# Binding a helix and its neighbouring loops in an Empedobacter protein

A binder for this site had to cover exposed hydrophobic side chains while accommodating the charged and polar groups among them. The surface, made of a helix, loops and parts of strands, belonged to a carboxypeptidase-like regulatory domain-containing protein from an unclassified Empedobacter, and the sequence used may be just one domain of it. All structures and binding effects here were computed, and none of the binders was made or assayed.

Target sequence: MNKKLYSLKKIFFLTALFGGTFLFAQTKVTGTVEDVNGPIDQATVNVKGTNITTTTDADGLYQLTLEPGKYEIIVSKIGEPTTTQTINVLDENEISLDFFLQSIRILILAKSF

Starting binder, an 81-residue minibinder: SIKARYLEIKRKEFSRDQLEYIREFAKLYLEYLRRAEEFMERRVARRPTEDNIEELEEIREDIYYAELMLEYVEEKLEELD

Predicted starting complex, target first:
């Protein structure tokens, strides 16, 4: 009579089956950072109010991993104004979010007239 | 706004040096705006939301007035030569 052993095998099998499909609600947020000169290397991409940060590579590409929620994503480059976008992460596997940065030089010139 | 600045420039008289300054600004700003337009065209193509379409239209309006400003200033500089 293997009724008790059979039950334990069923429980283990079901646990292993669903355990293999266990989902963490995490979303990959990727994109580019550009300005008038093209892609920006080493721009800082930060989630406001958190320690979550990354930098862009030589192609201006970045990646963050976020749980569901609403976020403000801040992009900064030394000597330039910051740029912010708000995203709402639901249950997507991946979100694309691209940035085009303003130029401080143009802002300075605009103040003269 | 660039429209407001363009209209204000047409109401005033400027020296050659001031006109050259405005020309430099208009050239740099137009270059920025055309790159921003290209960026937003890609974004609208991928996600044609109302907000994205409105932002692209605002950039295009700014391009229009930046081009008018540059044309005006170049005409005024030519009159001085």
């Amino acid at each position: 009579m293997n009724k008790k052993l059979y039950s334990l095998k069923k429980i283990f099998f079901l646990t292993a089956l669903f355990g293999g499909t266990f989902l963490f609600a995490q979303t990959k947020v990727t994109g580019t950072v550009e300005d008038v000169n093209g892609p920006i290397d080493q721009a800082t991409v930060n989630v406001k109010g958190t320690n979550i940060t990354t930098t862009t590579d030589a192609d201006g590409l970045y990646q963050l991993t976020l749980e569901p929620g609403k976020y403000e994503i801040i992009v900064s480059k030394i000597g330039e104004p910051t740029t912010t976008q708000t995203i709402n992460v639901l249950d997507e596997n991946e979100i694309s979010l691209d940035f085009f940065l303003q130029s401080i030089r143009i802002l300075i010139l605009a103040k003269s007239f | 706004s660039i429209k407001a600045r363009y209209l204000e420039i047409k109401r005033k008289e400027f020296s050659r040096d001031q006109l050259e300054y405005i020309r430099e600004f208009a050239k740099l700003y137009l270059e920025y705006l055309r790159r921003a337009e290209e960026f937003m065209e890609r974004r609208v193509a991928r996600r044609p939301t109302e907000d994205n379409i409105e932002e692209l239209e605002e950039i295009r309006e700014d391009i229009y007035y930046a081009e008018l400003m540059l044309e005006y200033v170049e005409e005024k500089l030519e009159e001085l030569d």

The binder's second helix supplied most of the starting interface. It ran from the target's Phe113, along the helical residues Ala110, Leu109, Ile106 and Arg105, to the loop bearing Phe100 and Asp98. The first helix reached the target's Ala110 and Phe113. Each variant was made from, and compared with, the best design so far, called the template.

## The Phe100 loop and the target helix

The first variant changed phenylalanine 39 to threonine and arginine 43 to lysine, and predicted affinity decreased. On the second helix, Phe39 had rested against the target's Asp98, Phe99 and Phe100, while Arg43 only grazed its Gln85 and Asp98. The variant could not be placed reliably. Losing the broad ring seemed the likelier cause, although the mutations were not separated.

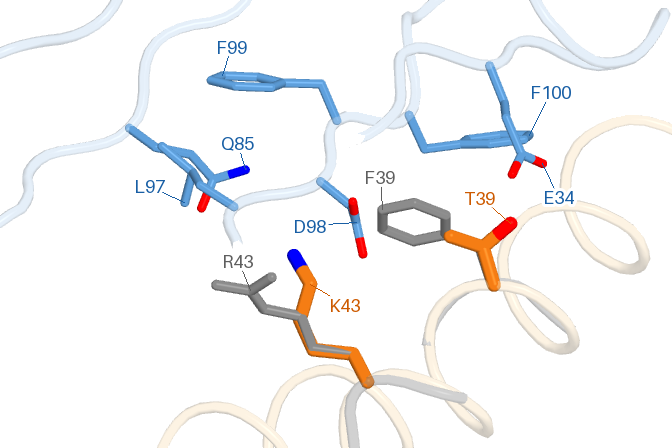
Phenylalanine 39 to threonine and arginine 43 to lysine, laid onto the earlier design's pose near the target's Asp98, Phe99 and Phe100, with old side chains gray, new ones orange and target residues blue. Throughout, dashed lines are the polar contacts of just the one model drawn; the description keeps to bonds found in a majority of the models.

Changing phenylalanine 25 to tyrosine increased predicted affinity, and this variant became the template. Both rings lay against the target's Leu109, Ala110 and Phe113 from the second helix. Tyrosine preserved the aromatic surface, but its hydroxyl made no identified hydrogen bond, so the contacts left the gain unexplained.

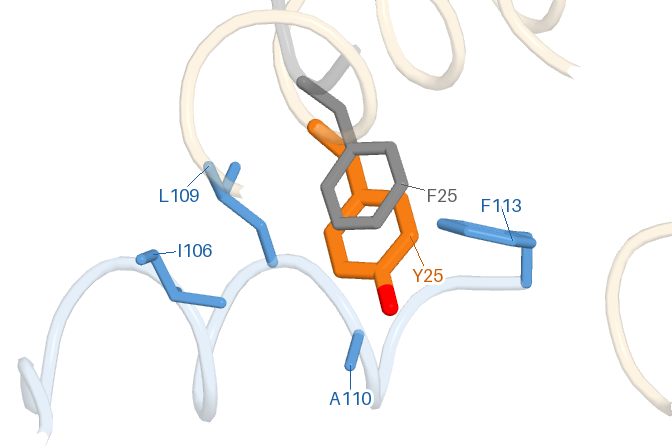
Phenylalanine 25 to tyrosine, with the target's Ile106, Leu109, Ala110 and Phe113.

With isoleucine 9 to asparagine and leucine 28 to tryptophan, the design was far less likely to bind, by the model. Ile9, on the first helix, had touched the target's Phe113, and Leu28, on the second, had lain along its Arg105. No dependable arrangement emerged. A polar amide may have suited the phenyl ring poorly, or the bulky indole may have crowded the target helix.

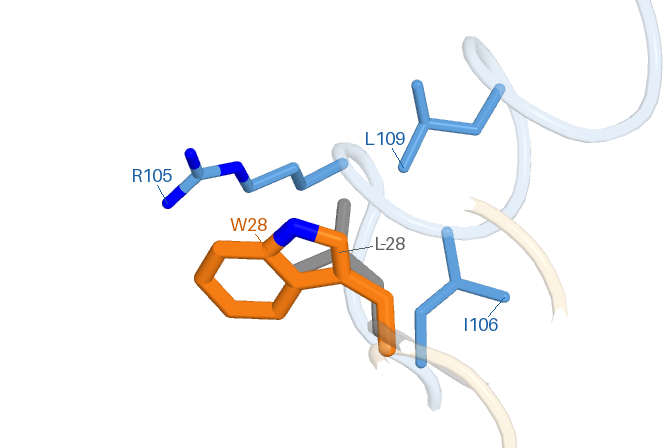
Leucine 28 to tryptophan, with the target's Arg105, Ile106 and Leu109.

Tyrosine 29 to serine left predicted affinity essentially unchanged, and the template was retained. This second-helix ring had pressed against the target's Ile106, which serine scarcely reached. Elsewhere, the binder's Glu24 gained contact with the target's Leu109, while its Tyr21 lost both contact with that leucine and a hydrogen bond to the target's Ser112. The ring at position 29 appeared dispensable.

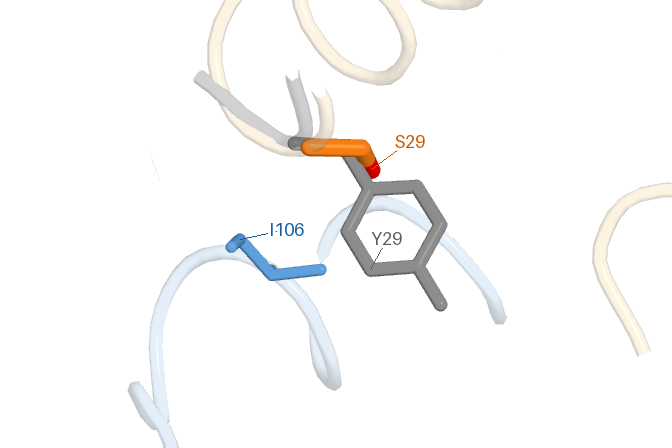
Tyrosine 29 to serine, with the target's Ile106.

Predicted affinity increased when the mutation was alanine 36 to leucine, which was carried forward. Both side chains met the target's Phe100 from the second helix. Leucine probably covered more of that ring than a methyl group could, while remaining well suited to a helix.

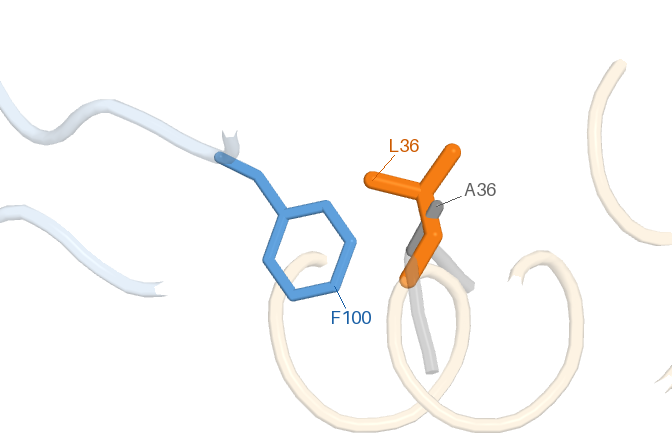
Alanine 36 to leucine, with the target's Phe100.

## The charged and polar margins

Leucine 28 to lysine, together with arginine 42 to leucine, produced a large decrease in predicted affinity. The binder's Leu28 had contacted the target's Arg105, and Arg42, farther along the second helix, had formed a salt bridge with Glu34 on a target strand. The model found no convincing complex. Bringing like charges together and removing an ion pair were both plausible causes.

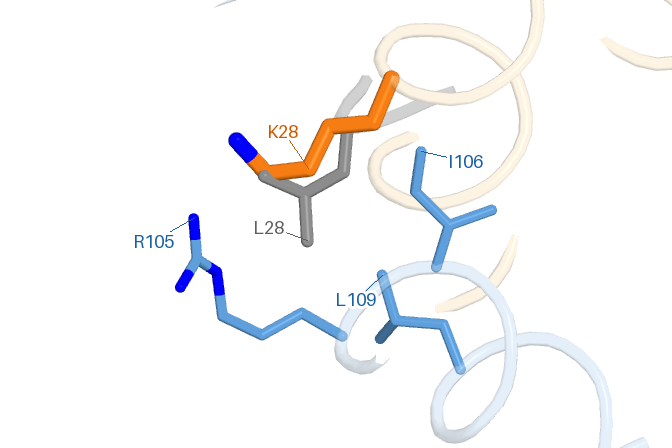
Leucine 28 to lysine, with the target's Arg105, Ile106 and Leu109.

The next variant combined isoleucine 9 to tyrosine, tyrosine 32 to phenylalanine and arginine 35 to leucine, and by the model it was much less likely to bind. Ile9 had met the target's Phe113. In the middle of the second helix, Tyr32 had covered the target's Phe100, Gln102 and Ile106, and Arg35 had leaned on its Val36 and Phe100. The variant's position was uncertain, so no single mutation could be blamed, though two of them removed polar groups beside the target's loops.

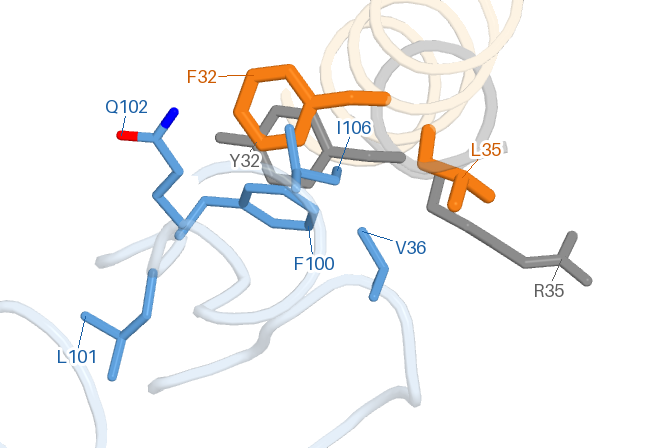
Tyrosine 32 to phenylalanine and arginine 35 to leucine, with the target's Val36, Phe100, Gln102 and Ile106.

Phenylalanine 14 to proline and arginine 43 to glutamine together increased predicted affinity, and both entered the template. Position 14 lay in a binder loop and had no lasting target contact before or after. Arg43 had hydrogen-bonded to the backbone of the target's Asp98, whereas Gln43 both hydrogen-bonded to that residue and nestled against it. The shorter amide may have fitted more closely, or proline may have stiffened the loop.

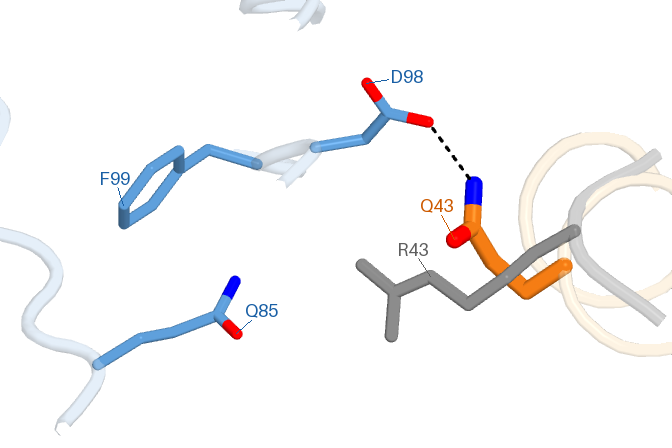
Arginine 43 to glutamine, with the target's Gln85, Asp98 and Phe99.

Predicted affinity decreased with tyrosine 21 to serine and glutamate 24 to tyrosine. Early in the second helix, Tyr21 had contacted the target's Leu109, Ser112 and Phe113, hydrogen-bonding to Ser112 and the Leu109 backbone. Serine merely brushed Ser112. Glu24 had formed a salt bridge with the target's Arg105, and its replacement found no stable partner.

The binder's Tyr25, Ala26 and Leu28 gained contacts, but its Arg5 let go of the target's Ala110, and its Ile9 left the target's Phe113. The new packing apparently did not repay these losses.

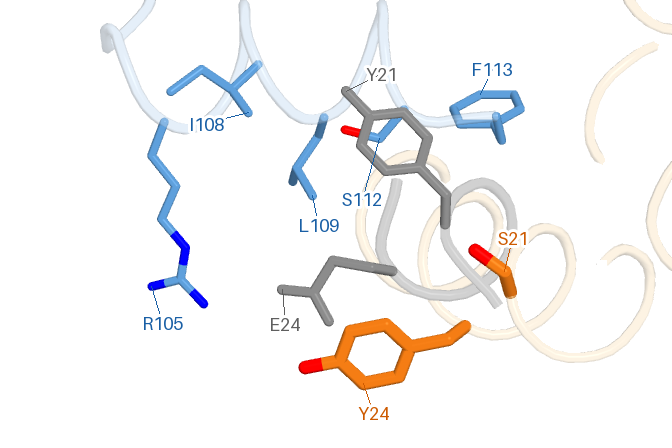
Tyrosine 21 to serine and glutamate 24 to tyrosine, with the target's Arg105, Leu109, Ser112 and Phe113.

## The central junction and the target's C-terminus

Tyrosine 32 to tryptophan made the design more likely to bind, by the model, and gave a new template. The indole kept the contacts with the target's Phe100, Gln102 and Ile106 and added a hydrogen bond to the backbone of its Leu101. A broad ring carrying a donor seemed well matched to this junction of loop and helix, where hydrophobic side chains adjoined accessible backbone.

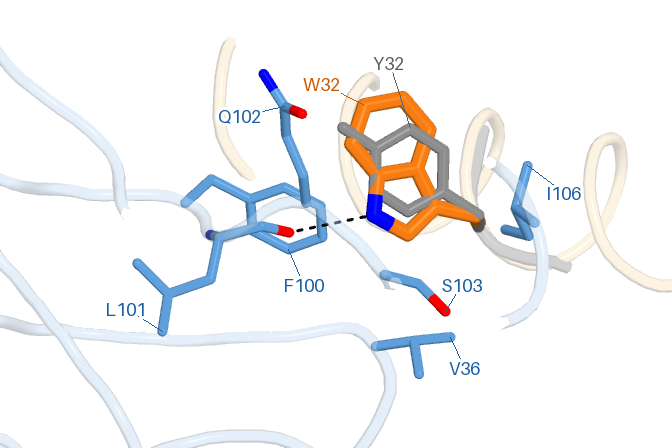
Tyrosine 32 to tryptophan, with the target's Phe100, Leu101, Gln102 and Ile106.

Made on its own, isoleucine 9 to tyrosine decreased predicted affinity. Either residue touched the target's terminal Phe113, so the contacts offered no explanation. Since the earlier asparagine and tyrosine variants had also fared poorly, the position may have preferred a compact, nonpolar side chain.

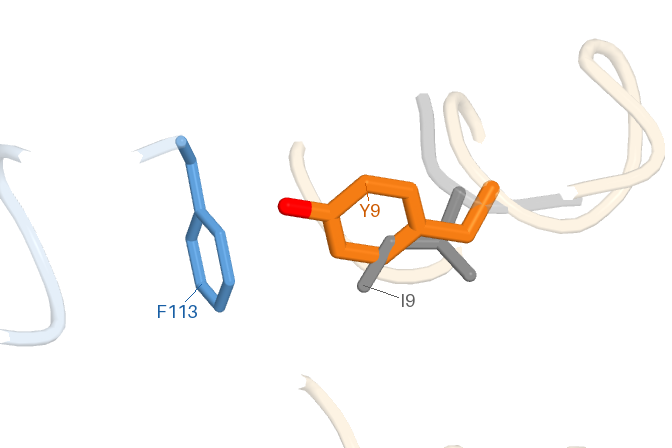
Isoleucine 9 to tyrosine, with the target's Phe113.

A steep decrease in predicted affinity followed tyrosine 21 to phenylalanine. The ring still met the target's Leu109, Ser112 and Phe113, but the hydrogen bond to Ser112 disappeared, as did the contact between the binder's Glu24 and the target's Leu109. The hydroxyl may have helped seat a ring here, although the earlier variant with serine 29 had lost that bond at no evident cost.

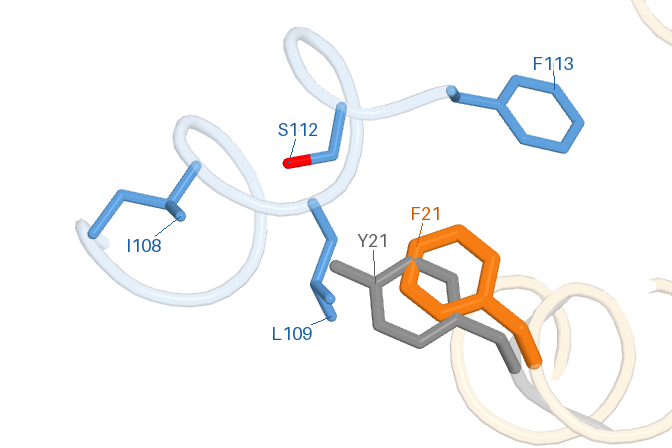
Tyrosine 21 to phenylalanine, with the target's Leu109, Ser112 and Phe113.

## The Val36 loop and the length of the second helix

Glutamate 31 to serine left the binder less likely to bind, by the model. The glutamate had reached from the second helix to Val36 in a target loop, which serine hardly touched. Its methylene groups probably supplied useful packing, and serine's weaker preference for helices may also have mattered.

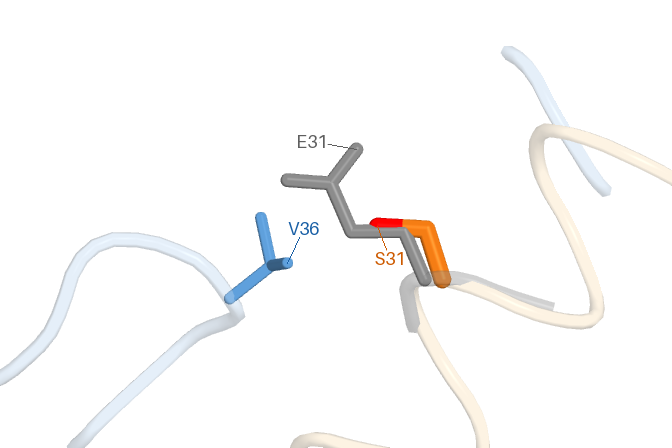
Glutamate 31 to serine, with the target's Val36.

Combining leucine 28 to alanine with tryptophan 32 to glutamine decreased predicted affinity. Alanine only skimmed the target's Arg105, Ile106 and Leu109, where leucine had packed against Arg105. Glutamine retained the target's Phe100 and Gln102, lost its Ile106, and hydrogen-bonded to the backbone of Ser103 instead of Leu101. The binder's Glu24 also parted from the target's Leu109. Reduced hydrophobic coverage was a reasonable explanation, with each mutation's share unknown.

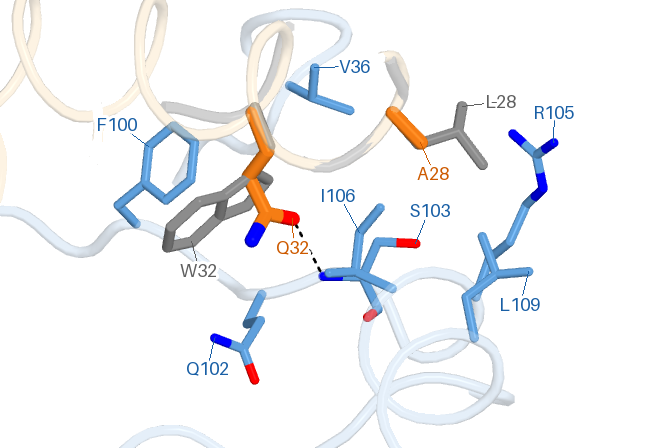
Tryptophan 32 to glutamine and leucine 28 to alanine, with the target's Phe100, Gln102, Ser103, Arg105 and Ile106.

By the model, binding became far less likely with tyrosine 21 to glycine and leucine 36 to isoleucine. Tyr21 had spanned the target's Leu109, Ser112 and Phe113, and Leu36 had met its Phe100. No trustworthy placement remained. Glycine removed the side chain entirely and may have loosened the helix, while isoleucine's branching near the backbone may have altered the fit.

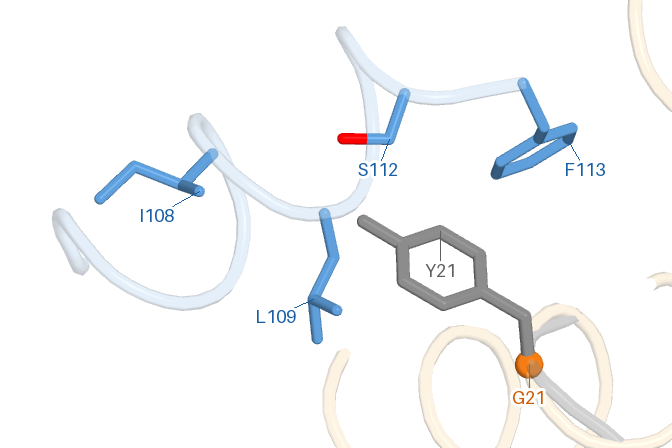
Tyrosine 21 to glycine, laid onto the earlier design's pose, with the target's Leu109, Ser112 and Phe113.

Glutamate 8 to glutamine, tyrosine 21 to isoleucine and tyrosine 29 to serine jointly increased predicted affinity, and all were carried forward. Position 8, on the first helix, made no persistent target contact in either form. Ile21 packed only against the target's Ser112, without tyrosine's hydrogen bond or its contacts with Leu109 and Phe113. Ser29 again nearly lost the target's Ile106, which the binder's Leu28 now reached.

These contacts did not readily explain the gain, and no mutation could be credited alone. The result did suggest that the bond to the target's Ser112 was not indispensable.

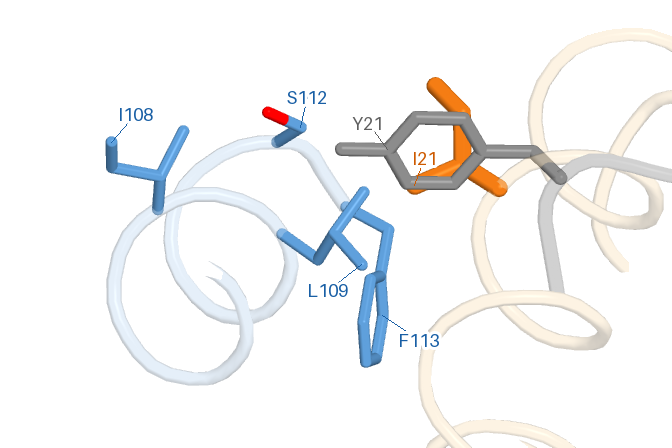
Tyrosine 21 to isoleucine, with the target's Leu109, Ser112 and Phe113.

Serine 15 to asparagine with tryptophan 32 to glutamine decreased predicted affinity sharply. Ser15, in a binder loop, had no regular target partner, whereas Trp32 had covered the target's Phe100, Gln102 and Ile106 and bonded to its Leu101 backbone. The variant could not be positioned with confidence. Both variants carrying Gln32 had now lost ground, which pointed to the missing indole without excluding an effect of the loop mutation.

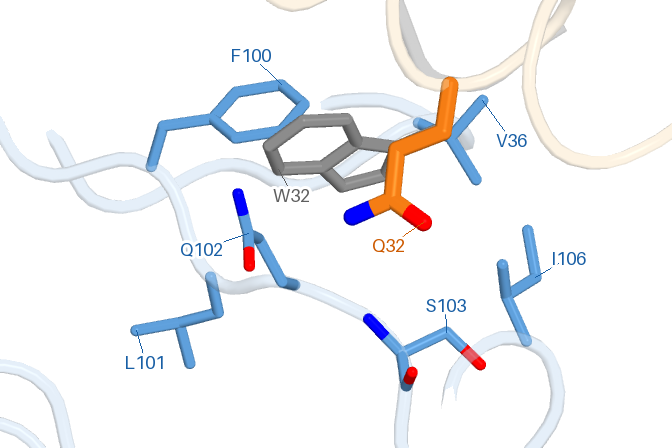
Tryptophan 32 to glutamine, with the target's Phe100, Leu101, Gln102 and Ile106.

## The complete interface

The best design was the last template, which differed from the start by Gln8, Pro14, Ile21, Tyr25, Ser29, Trp32, Leu36 and Gln43. Its predicted affinity had increased greatly, and its interface was modelled with confidence.

Final binder: SIKARYLQIKRKEPSRDQLEIIREYAKLSLEWLRRLEEFMERQVARRPTEDNIEELEEIREDIYYAELMLEYVEEKLEELD

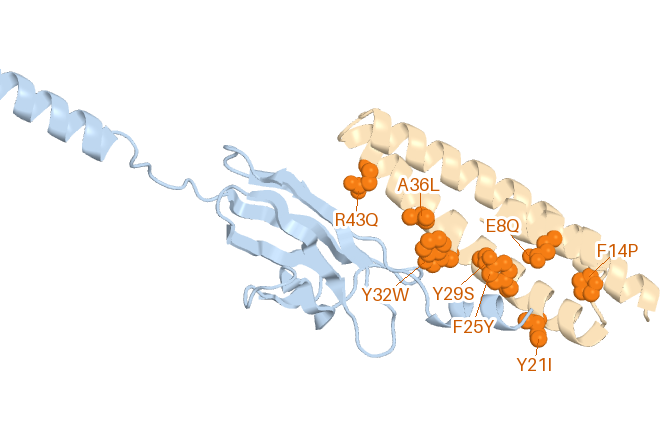
The whole final complex, with the target pale blue, the binder pale orange and side chains that differ from the start as orange spheres.

The predictions favored a helix with a broad hydrophobic face and polar partners at its margins. Single mutations supported the binder's Tyr25 against the target helix and Phe113, Leu36 against the target's Phe100, and Trp32 for both packing and a backbone hydrogen bond at the junction. They also favored the binder's Ile9 beside the target's Phe113 and the reach of its Glu31 toward the target's Val36.

Less direct evidence supported keeping the binder's Leu28, Arg35 and Phe39 as packing residues, and Gln43 beside the target's Asp98. Salt bridges joined the binder's Glu24, Arg42 and Arg46 to the target's Arg105, Glu34 and Asp98, respectively. Binder position 29 tolerated a small side chain, and position 21 accepted tyrosine or, alongside other mutations, isoleucine.

The predictions disfavored tyrosine at binder position 9, phenylalanine at 21 and serine at 31. They also argued against combinations that shrank the packing residues at 28, 32 or 39, removed salt bridges, or placed lysine or tryptophan at 28 beside the target's Arg105.